Tuning a minibinder against a molybdopterin converting factor subunit

The starting design is a 68-residue helical minibinder, set against the small subunit of molybdopterin converting factor from Marinicella.

Target sequence: MKITIEFYGKLKAEFSEHPIEWQSDAVTVNDIYHQLCKQHQKQPNTQVIKPIINDSFCDWQQVVNDGDVIGFFPPASGG

Starting design: MRVSEAEAEFRRLLEGAAEVRDAEEYVEFIRRHFGGEVELFERILRKYRRENPEFREKVERLERLFRR

Co-folded model of the target and the binder:
């Protein structure tokens, strides 16, 4: 399975400024996120970060298919 | 299964953005609430409009503020 990963906001500096091509046999967005966190030595934070699939917010258990674009969006810092 | 939490937060954001009166306020709203990811917000908004016809007028109004 081959997908595209996009990090938004402050996650760009922590992970990647540019889309990543990711190849994995993972099933869900949650699985993908944990793989990325492991590669980048980051602690997962699913309570704060919101997942996106193909320009739609989704659940962490969203099933991922070949060619999907998965995004990770942090909430904006509140005031 | 729990799409409602993330979608509900997005829906609230859309409702707040619909009350914005000009392009400058709109950009600042996205800056504060969407991390300045204006292009991402626009793509999500466009897709949401297609999937949720009841939001069509709100989305079209916002798109006009964007495009000028």
């Amino acid at each position: 399975m081959k997908i595209t990963i996009e990090f938004y906001g402050k996650l760009k500096a922590e992970f990647s400024e540019h889309p990543i091509e990711w190849q994995s046999d993972a099933v869900t967005v949650n699985d993908i996120y944990h793989q990325l966190c492991k590669q980048h030595q980051k602690q997962p934070n699913t309570q704060v970060i919101k997942p996106i699939i193909n320009d739609s917010f989704c659940d962490w258990q969203q099933v991922v298919n070949d060619g999907d674009v998965i995004g990770f969006f942090p909430p904006a810092s509140g005031g | 299964m729990r799409v409602s939490e993330a979608e509900a937060e997005f829906r609230r954001l859309l409702e707040g953005a619909a009350e914005v009166r000009d392009a400058e306020e709109y950009v600042e709203f996205i800056r504060r609430h969407f991390g300045g990811e204006v292009e991402l917000f626009e793509r999500i908004l466009r897709k949401y409009r297609r999937e949720n016809p009841e939001f069509r007028e709100k989305v079209e109004r916002l798109e006009r503020l964007f495009r000028r």

The binder's first helix lies against the target's Lys50 and Phe57. A binder loop reaches the target's Phe73, Gly9 and Lys12, while the third helix covers strand residues Tyr8 and Ile52 and the target loop from Asn54 to Phe57.

All structures and binding effects here are computed predictions, not measurements. Every mutation is in the binder, and each mutant is built from and compared with the best design so far.

Problem: What follows from changing arginine 2 to isoleucine near the N-terminus, with arginine 43 to tyrosine and isoleucine 44 to arginine in the third helix?

Solution: Predicted affinity falls sharply, and the mutant cannot be placed reliably. Arg43 forms salt bridges with the target's Glu6 and Asp55 and a hydrogen bond with its Tyr8, and tyrosine lacks the charge for those bridges. Arginine at 44 also brings charge to where isoleucine rests on target Phe57. Either could matter, probably more than Arg2, which only grazes target Asp59.

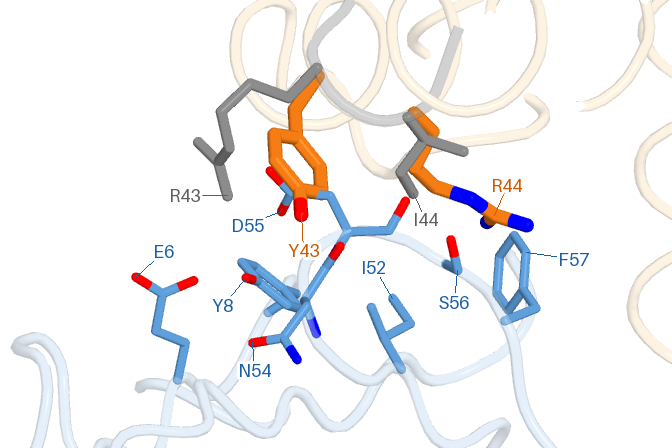
Arginine 43 to tyrosine and isoleucine 44 to arginine, overlaid on the earlier pose near target Glu6, Asp55 and Phe57, with old side chains gray, new ones orange and target residues blue. The close-ups each come from a single predicted structure, whose polar contacts are dashed; a bond that most other predictions lack is treated as absent in the text.

Problem: How do leucine 40 to glycine and arginine 43 to glutamine, both in the third helix, fare?

Solution: There is a large fall in predicted affinity. Leu40 sits against the target's Tyr8, Ile52 and Phe73, so glycine probably leaves this hydrophobic patch uncovered. Glutamine can donate hydrogen bonds but cannot replace the salt bridges.

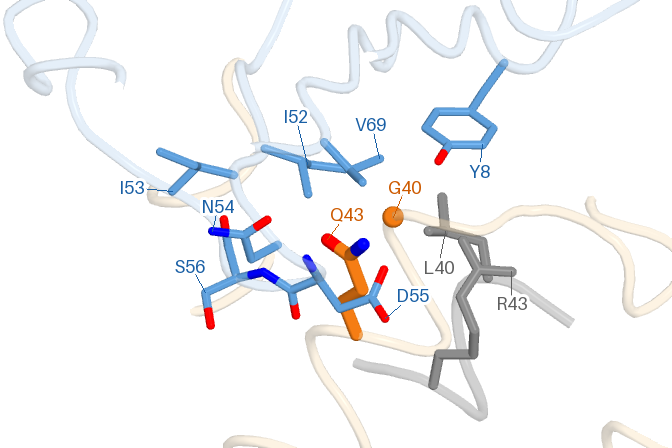
Leucine 40 to glycine and arginine 43 to glutamine, overlaid on the earlier pose near target Tyr8, Ile52 and Asp55.

Problem: What about phenylalanine 10 to tryptophan in the first helix, with arginine 43 to methionine?

Solution: Again predicted affinity falls steeply. Methionine is long but offers no charge to the target's acidic residues, and tryptophan may crowd the spot where Phe10 meets target Phe57.

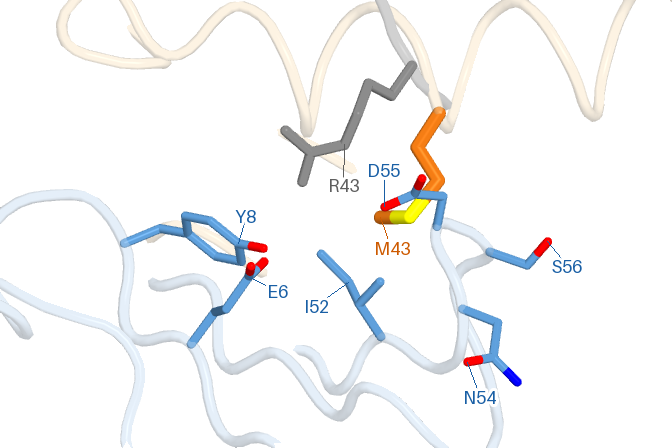
Arginine 43 to methionine, overlaid on the earlier pose near target Glu6, Tyr8 and Asp55.

Problem: Suppose the loop takes phenylalanine 34 to methionine, and the third helix leucine 40 to valine and lysine 47 to leucine?

Solution: Predicted affinity falls a long way, with no dependable pose. Valine has less reach than Leu40, and leucine cannot make Lys47's hydrogen bonds to target Ser56 and the Asn54 backbone. The ring that touches target Phe57 and Phe73 also goes, so blame cannot be assigned.

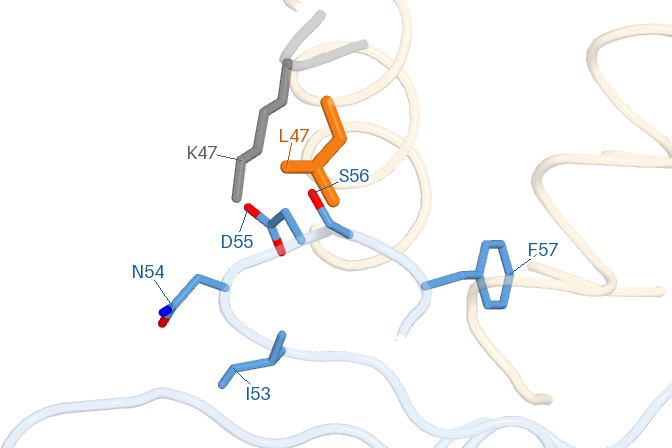
Lysine 47 to leucine, overlaid on the earlier pose near target Asn54, Asp55 and Ser56.

Problem: What happens when phenylalanine 34 to methionine is paired with its loop neighbor, glycine 35 to asparagine?

Solution: Predicted affinity rises, and both mutations are kept. Met34 still touches the target's Phe73, though no longer its Phe57. Where glycine only brushed that Phe73, Asn35 rests against it and hydrogen-bonds to the backbone of target Pro74. This added grip is a plausible cause, though neither mutation is tested alone.

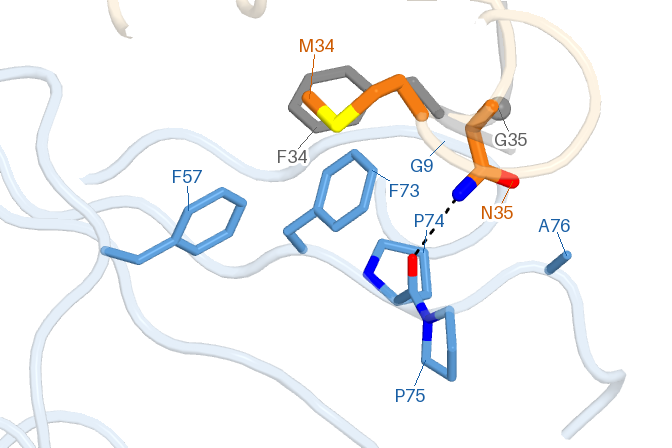
Phenylalanine 34 to methionine and glycine 35 to asparagine beside target Phe57, Phe73 and Pro74.

Problem: In the same loop, what do asparagine 35 to tyrosine and glutamate 37 to asparagine do?

Solution: They bring a steep fall in predicted affinity. Glu37 lies against the target's Tyr8, hydrogen-bonds to its Gly9 backbone and forms a salt bridge with its Lys12. Asparagine is shorter and neutral, while a bulky tyrosine at 35 probably cannot reproduce the bond to target Pro74.

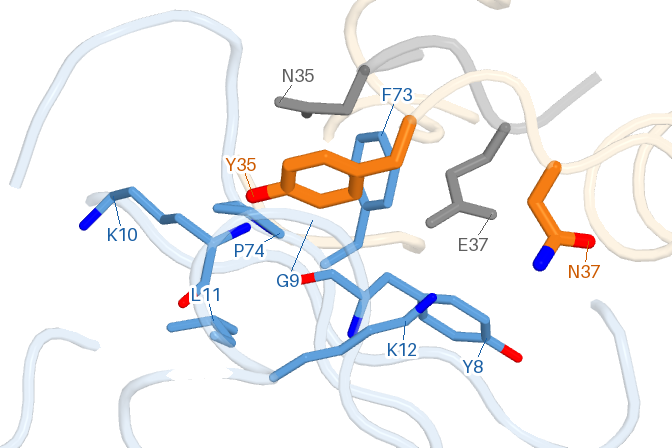
Asparagine 35 to tyrosine and glutamate 37 to asparagine, overlaid on the earlier pose near target Gly9, Lys12 and Pro74.

Problem: How does the binder respond to glutamate 37 to valine with leucine 40 to isoleucine?

Solution: Its predicted affinity falls heavily. Valine's side chain can make neither of Glu37's polar links. Isoleucine remains hydrophobic but branches nearer the backbone, which may fit the patch less well.

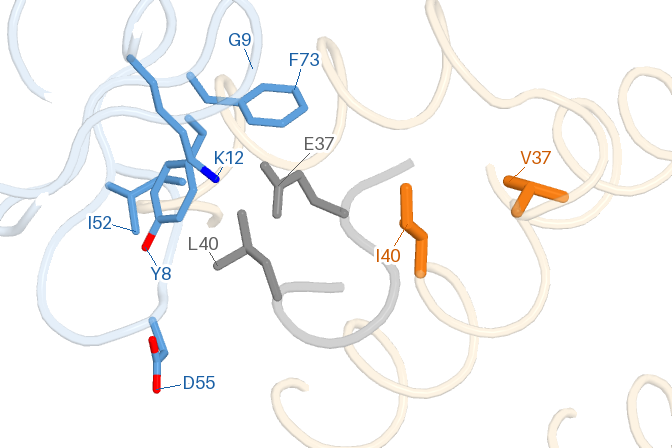
Glutamate 37 to valine and leucine 40 to isoleucine, overlaid on the earlier pose near target Tyr8, Lys12 and Ile52.

Problem: What comes of methionine 1 to glutamine, alanine 6 to proline in the first helix, and isoleucine 44 to leucine?

Solution: Predicted affinity rises, and this mutant becomes the best design so far. The contacts do not show why. Pro6 touches target Phe57 and Cys58 as alanine did, Leu44 keeps target Asp55 and Phe57, and residue 1 has no lasting contact. A snugger fit is possible, and helices often tolerate proline near their start.

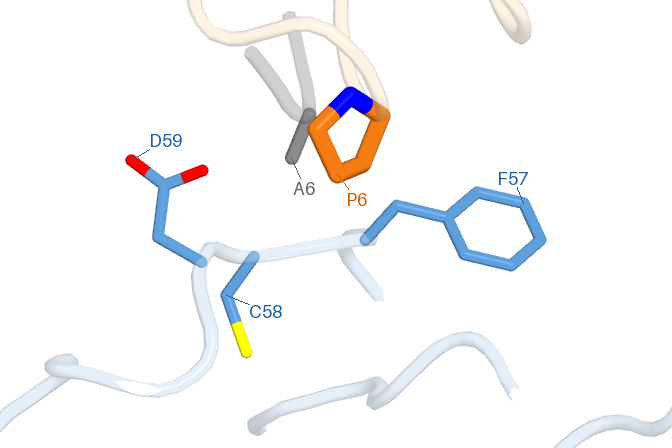
Alanine 6 to proline beside target Phe57, Cys58 and Asp59.

Problem: What does glutamate 37 to serine do by itself?

Solution: Predicted affinity falls sharply, and this time a single mutation is responsible. Serine is neutral and probably too short to bridge to the target's Gly9 backbone and Lys12. Losing Glu37 may therefore be enough to explain the earlier results at this position.

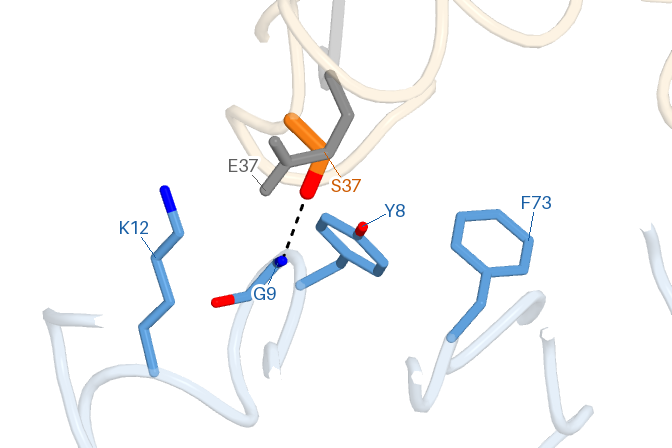
Glutamate 37 to serine beside target Tyr8, Gly9 and Lys12.

Problem: What if proline 6 to alanine joins arginine 43 to lysine and, further along the third helix, glutamate 51 to glutamine?

Solution: The fall in predicted affinity is large. The starting design docks with Ala6, and Glu51 only skims target Ser56, so suspicion rests on position 43. Lysine keeps the charge but lacks arginine's broad guanidinium group, which may be needed to engage target Glu6, Tyr8 and Asp55 together.

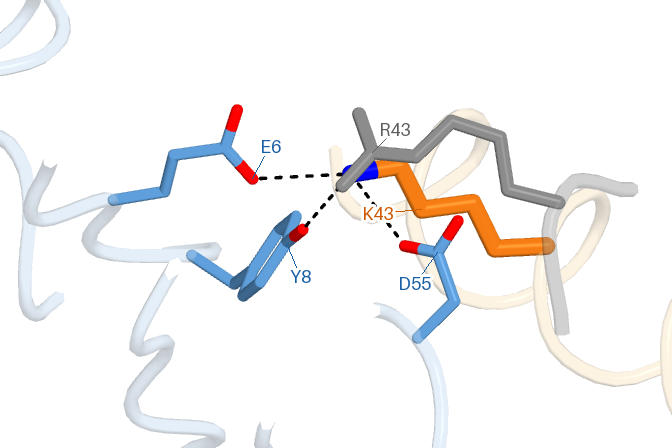
Arginine 43 to lysine beside target Glu6, Tyr8 and Asp55.

Problem: Where do glutamate 9 to aspartate, in the first helix, and leucine 40 to proline lead?

Solution: Predicted affinity falls far, leaving the pose uncertain. Aspartate may be too short for Glu9's salt bridge with target Lys50. Proline gives up leucine's reach into the hydrophobic patch and could distort the third helix.

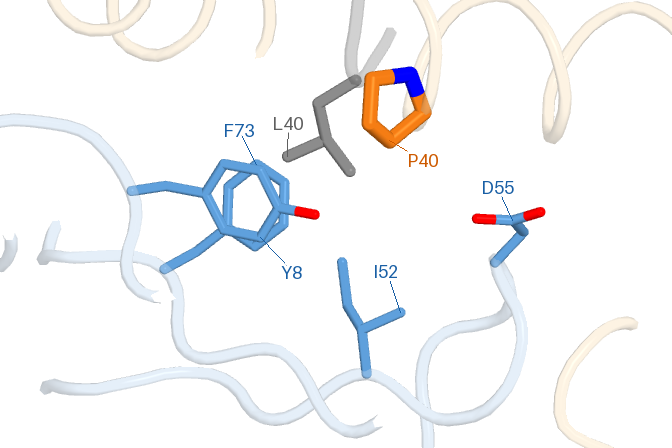
Leucine 40 to proline beside target Tyr8, Ile52 and Phe73.

Problem: What is the effect of glutamate 37 to aspartate with leucine 40 to asparagine?

Solution: The pair causes a severe fall in predicted affinity. Aspartate preserves the charge with less reach toward target Lys12, and asparagine sets a polar amide against a greasy surface. Either could be responsible.

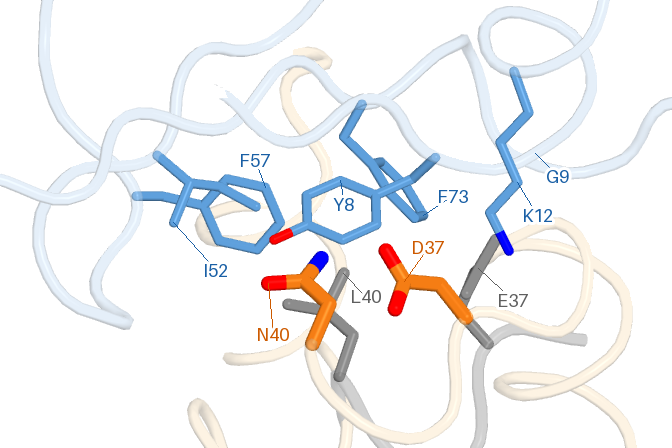
Glutamate 37 to aspartate and leucine 40 to asparagine, overlaid on the earlier pose near target Lys12, Ile52 and Phe73.

Problem: What does glutamate 9 to tyrosine do by itself?

Solution: Predicted affinity rises, so Tyr9 is carried forward. Position 9 gives up its salt bridge and instead lays a ring against the target's Lys50 and Phe57, while the binder's Glu5 takes over pairing with that lysine. Binder Leu13 now reaches target Phe57 too, and binder Asn35 gains contact with target Gly9 but loses a hydrogen bond it had formed to the target's Pro75 backbone. The extra packing seems to outweigh the losses.

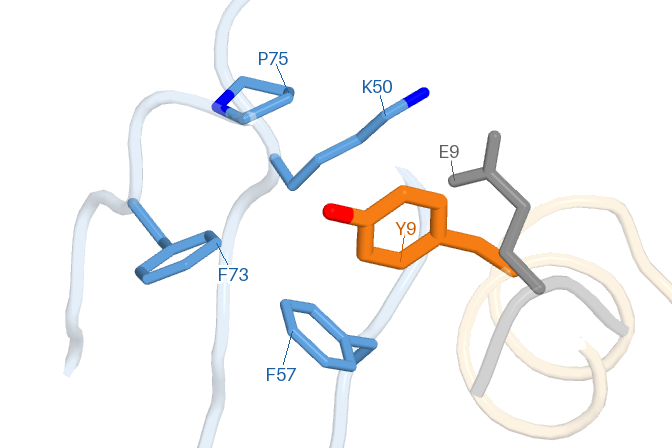
Glutamate 9 to tyrosine beside target Lys50 and Phe57.

Problem: How do asparagine 35 to isoleucine and leucine 40 to isoleucine fare together?

Solution: Predicted affinity falls steeply. Isoleucine's side chain cannot hydrogen-bond to target Pro74 as Asn35 does. Position 40 may again have the wrong shape, although Leu40 is never replaced in isolation.

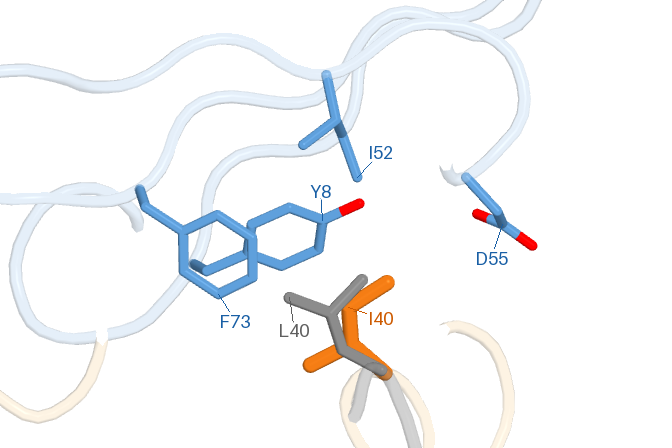
Leucine 40 to isoleucine beside target Tyr8, Ile52 and Phe73.

Problem: What results from phenylalanine 10 to tryptophan with leucine 44 to glutamate?

Solution: A large fall in predicted affinity results. Both original residues lean on the target's Phe57. Tryptophan may be too big there, and glutamate puts a negative charge beside that ring and target Asp55, where repulsion is likely.

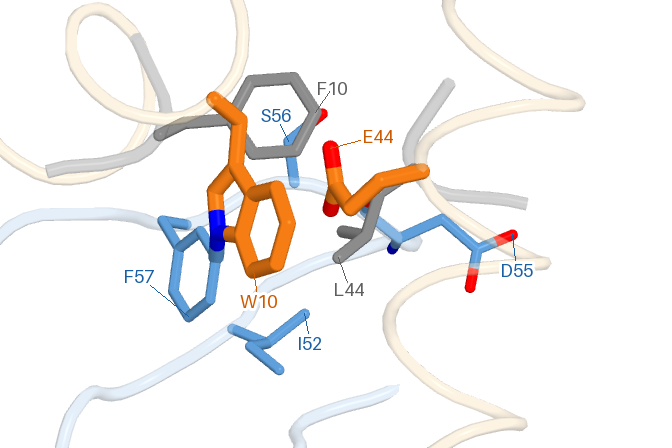
Phenylalanine 10 to tryptophan and leucine 44 to glutamate beside target Asp55 and Phe57.

Problem: What about tyrosine 26 to leucine in the second helix, with lysine 47 to arginine?

Solution: Predicted affinity rises, and both mutations stay. Arg47 keeps the hydrogen bond to the target's Asn54 backbone and lies along its Asp55 and Ser56. The hydrogen bond to that serine disappears, as does binder Glu5's salt bridge, so the contacts do not explain the gain. Residue 26 makes no lasting contact with the target, and any effect from it is presumably indirect.

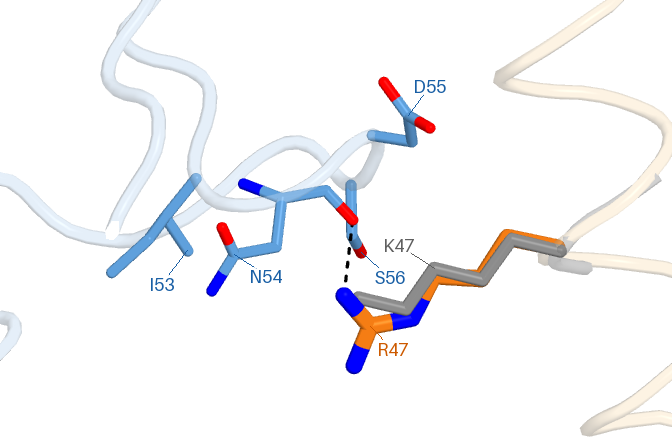
Lysine 47 to arginine beside target Asn54, Asp55 and Ser56.

Problem: What do valine 3 to leucine and valine 20 to alanine, both in loops, do?

Solution: Predicted affinity is essentially unchanged, and the mutant is not adopted. Neither position keeps in touch with the target before or after, which probably explains the indifference.

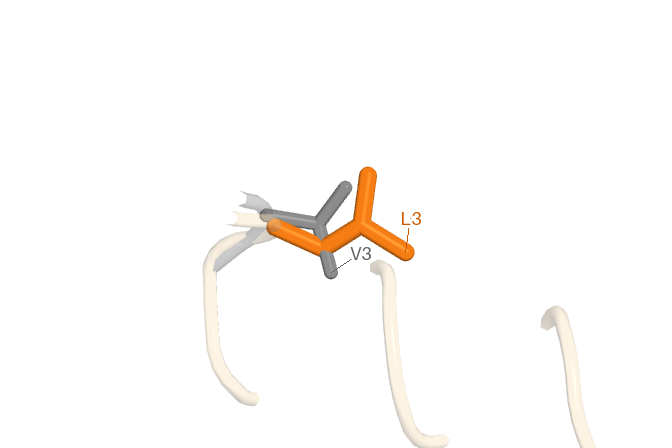
Valine 3 to leucine, with no target residue near enough to draw.

The best design overall carries Gln1, Pro6, Tyr9, Leu26, Met34, Asn35, Leu44 and Arg47. Its predicted affinity is far above that of the starting design, and its interface is modelled with confidence.

Final design: QRVSEPEAYFRRLLEGAAEVRDAEELVEFIRRHMNGEVELFERLLRRYRRENPEFREKVERLERLFRR

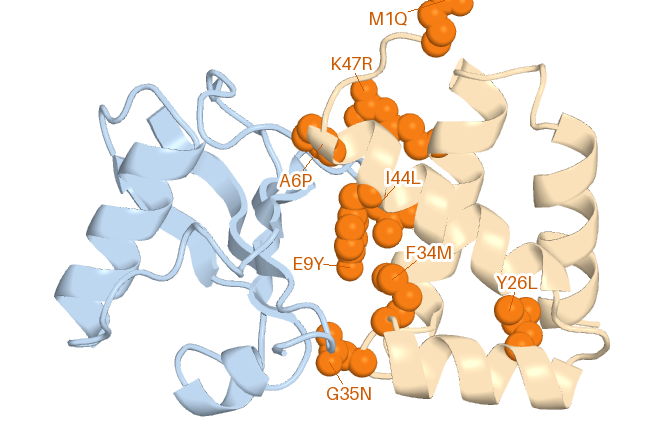
The final complex, with the target pale blue, the binder pale orange and side chains that differ from the start as orange spheres.

The predictions favor a binder that combines hydrophobic packing with well-placed polar anchors. Binder Pro6, Tyr9, Phe10, Leu13 and Leu44 surround the target's Phe57. Binder Leu40 covers target Tyr8, Ile52 and Phe73, with Met34 adding to the contact on that last ring. Position 37 favors glutamate, facing target Gly9 and Lys12, and position 43 arginine, facing target Glu6, Tyr8 and Asp55. A small amide at 35 and a long basic side chain at 47 supply hydrogen bonds to the target's backbone.

The predictions argue against shortening or neutralizing Glu37, replacing Arg43 or Leu40 even with close relatives, putting charge at 44, and enlarging Phe10. Only the warning about Glu37 rests on a single mutation, and the others are inferred from mutants with several changes.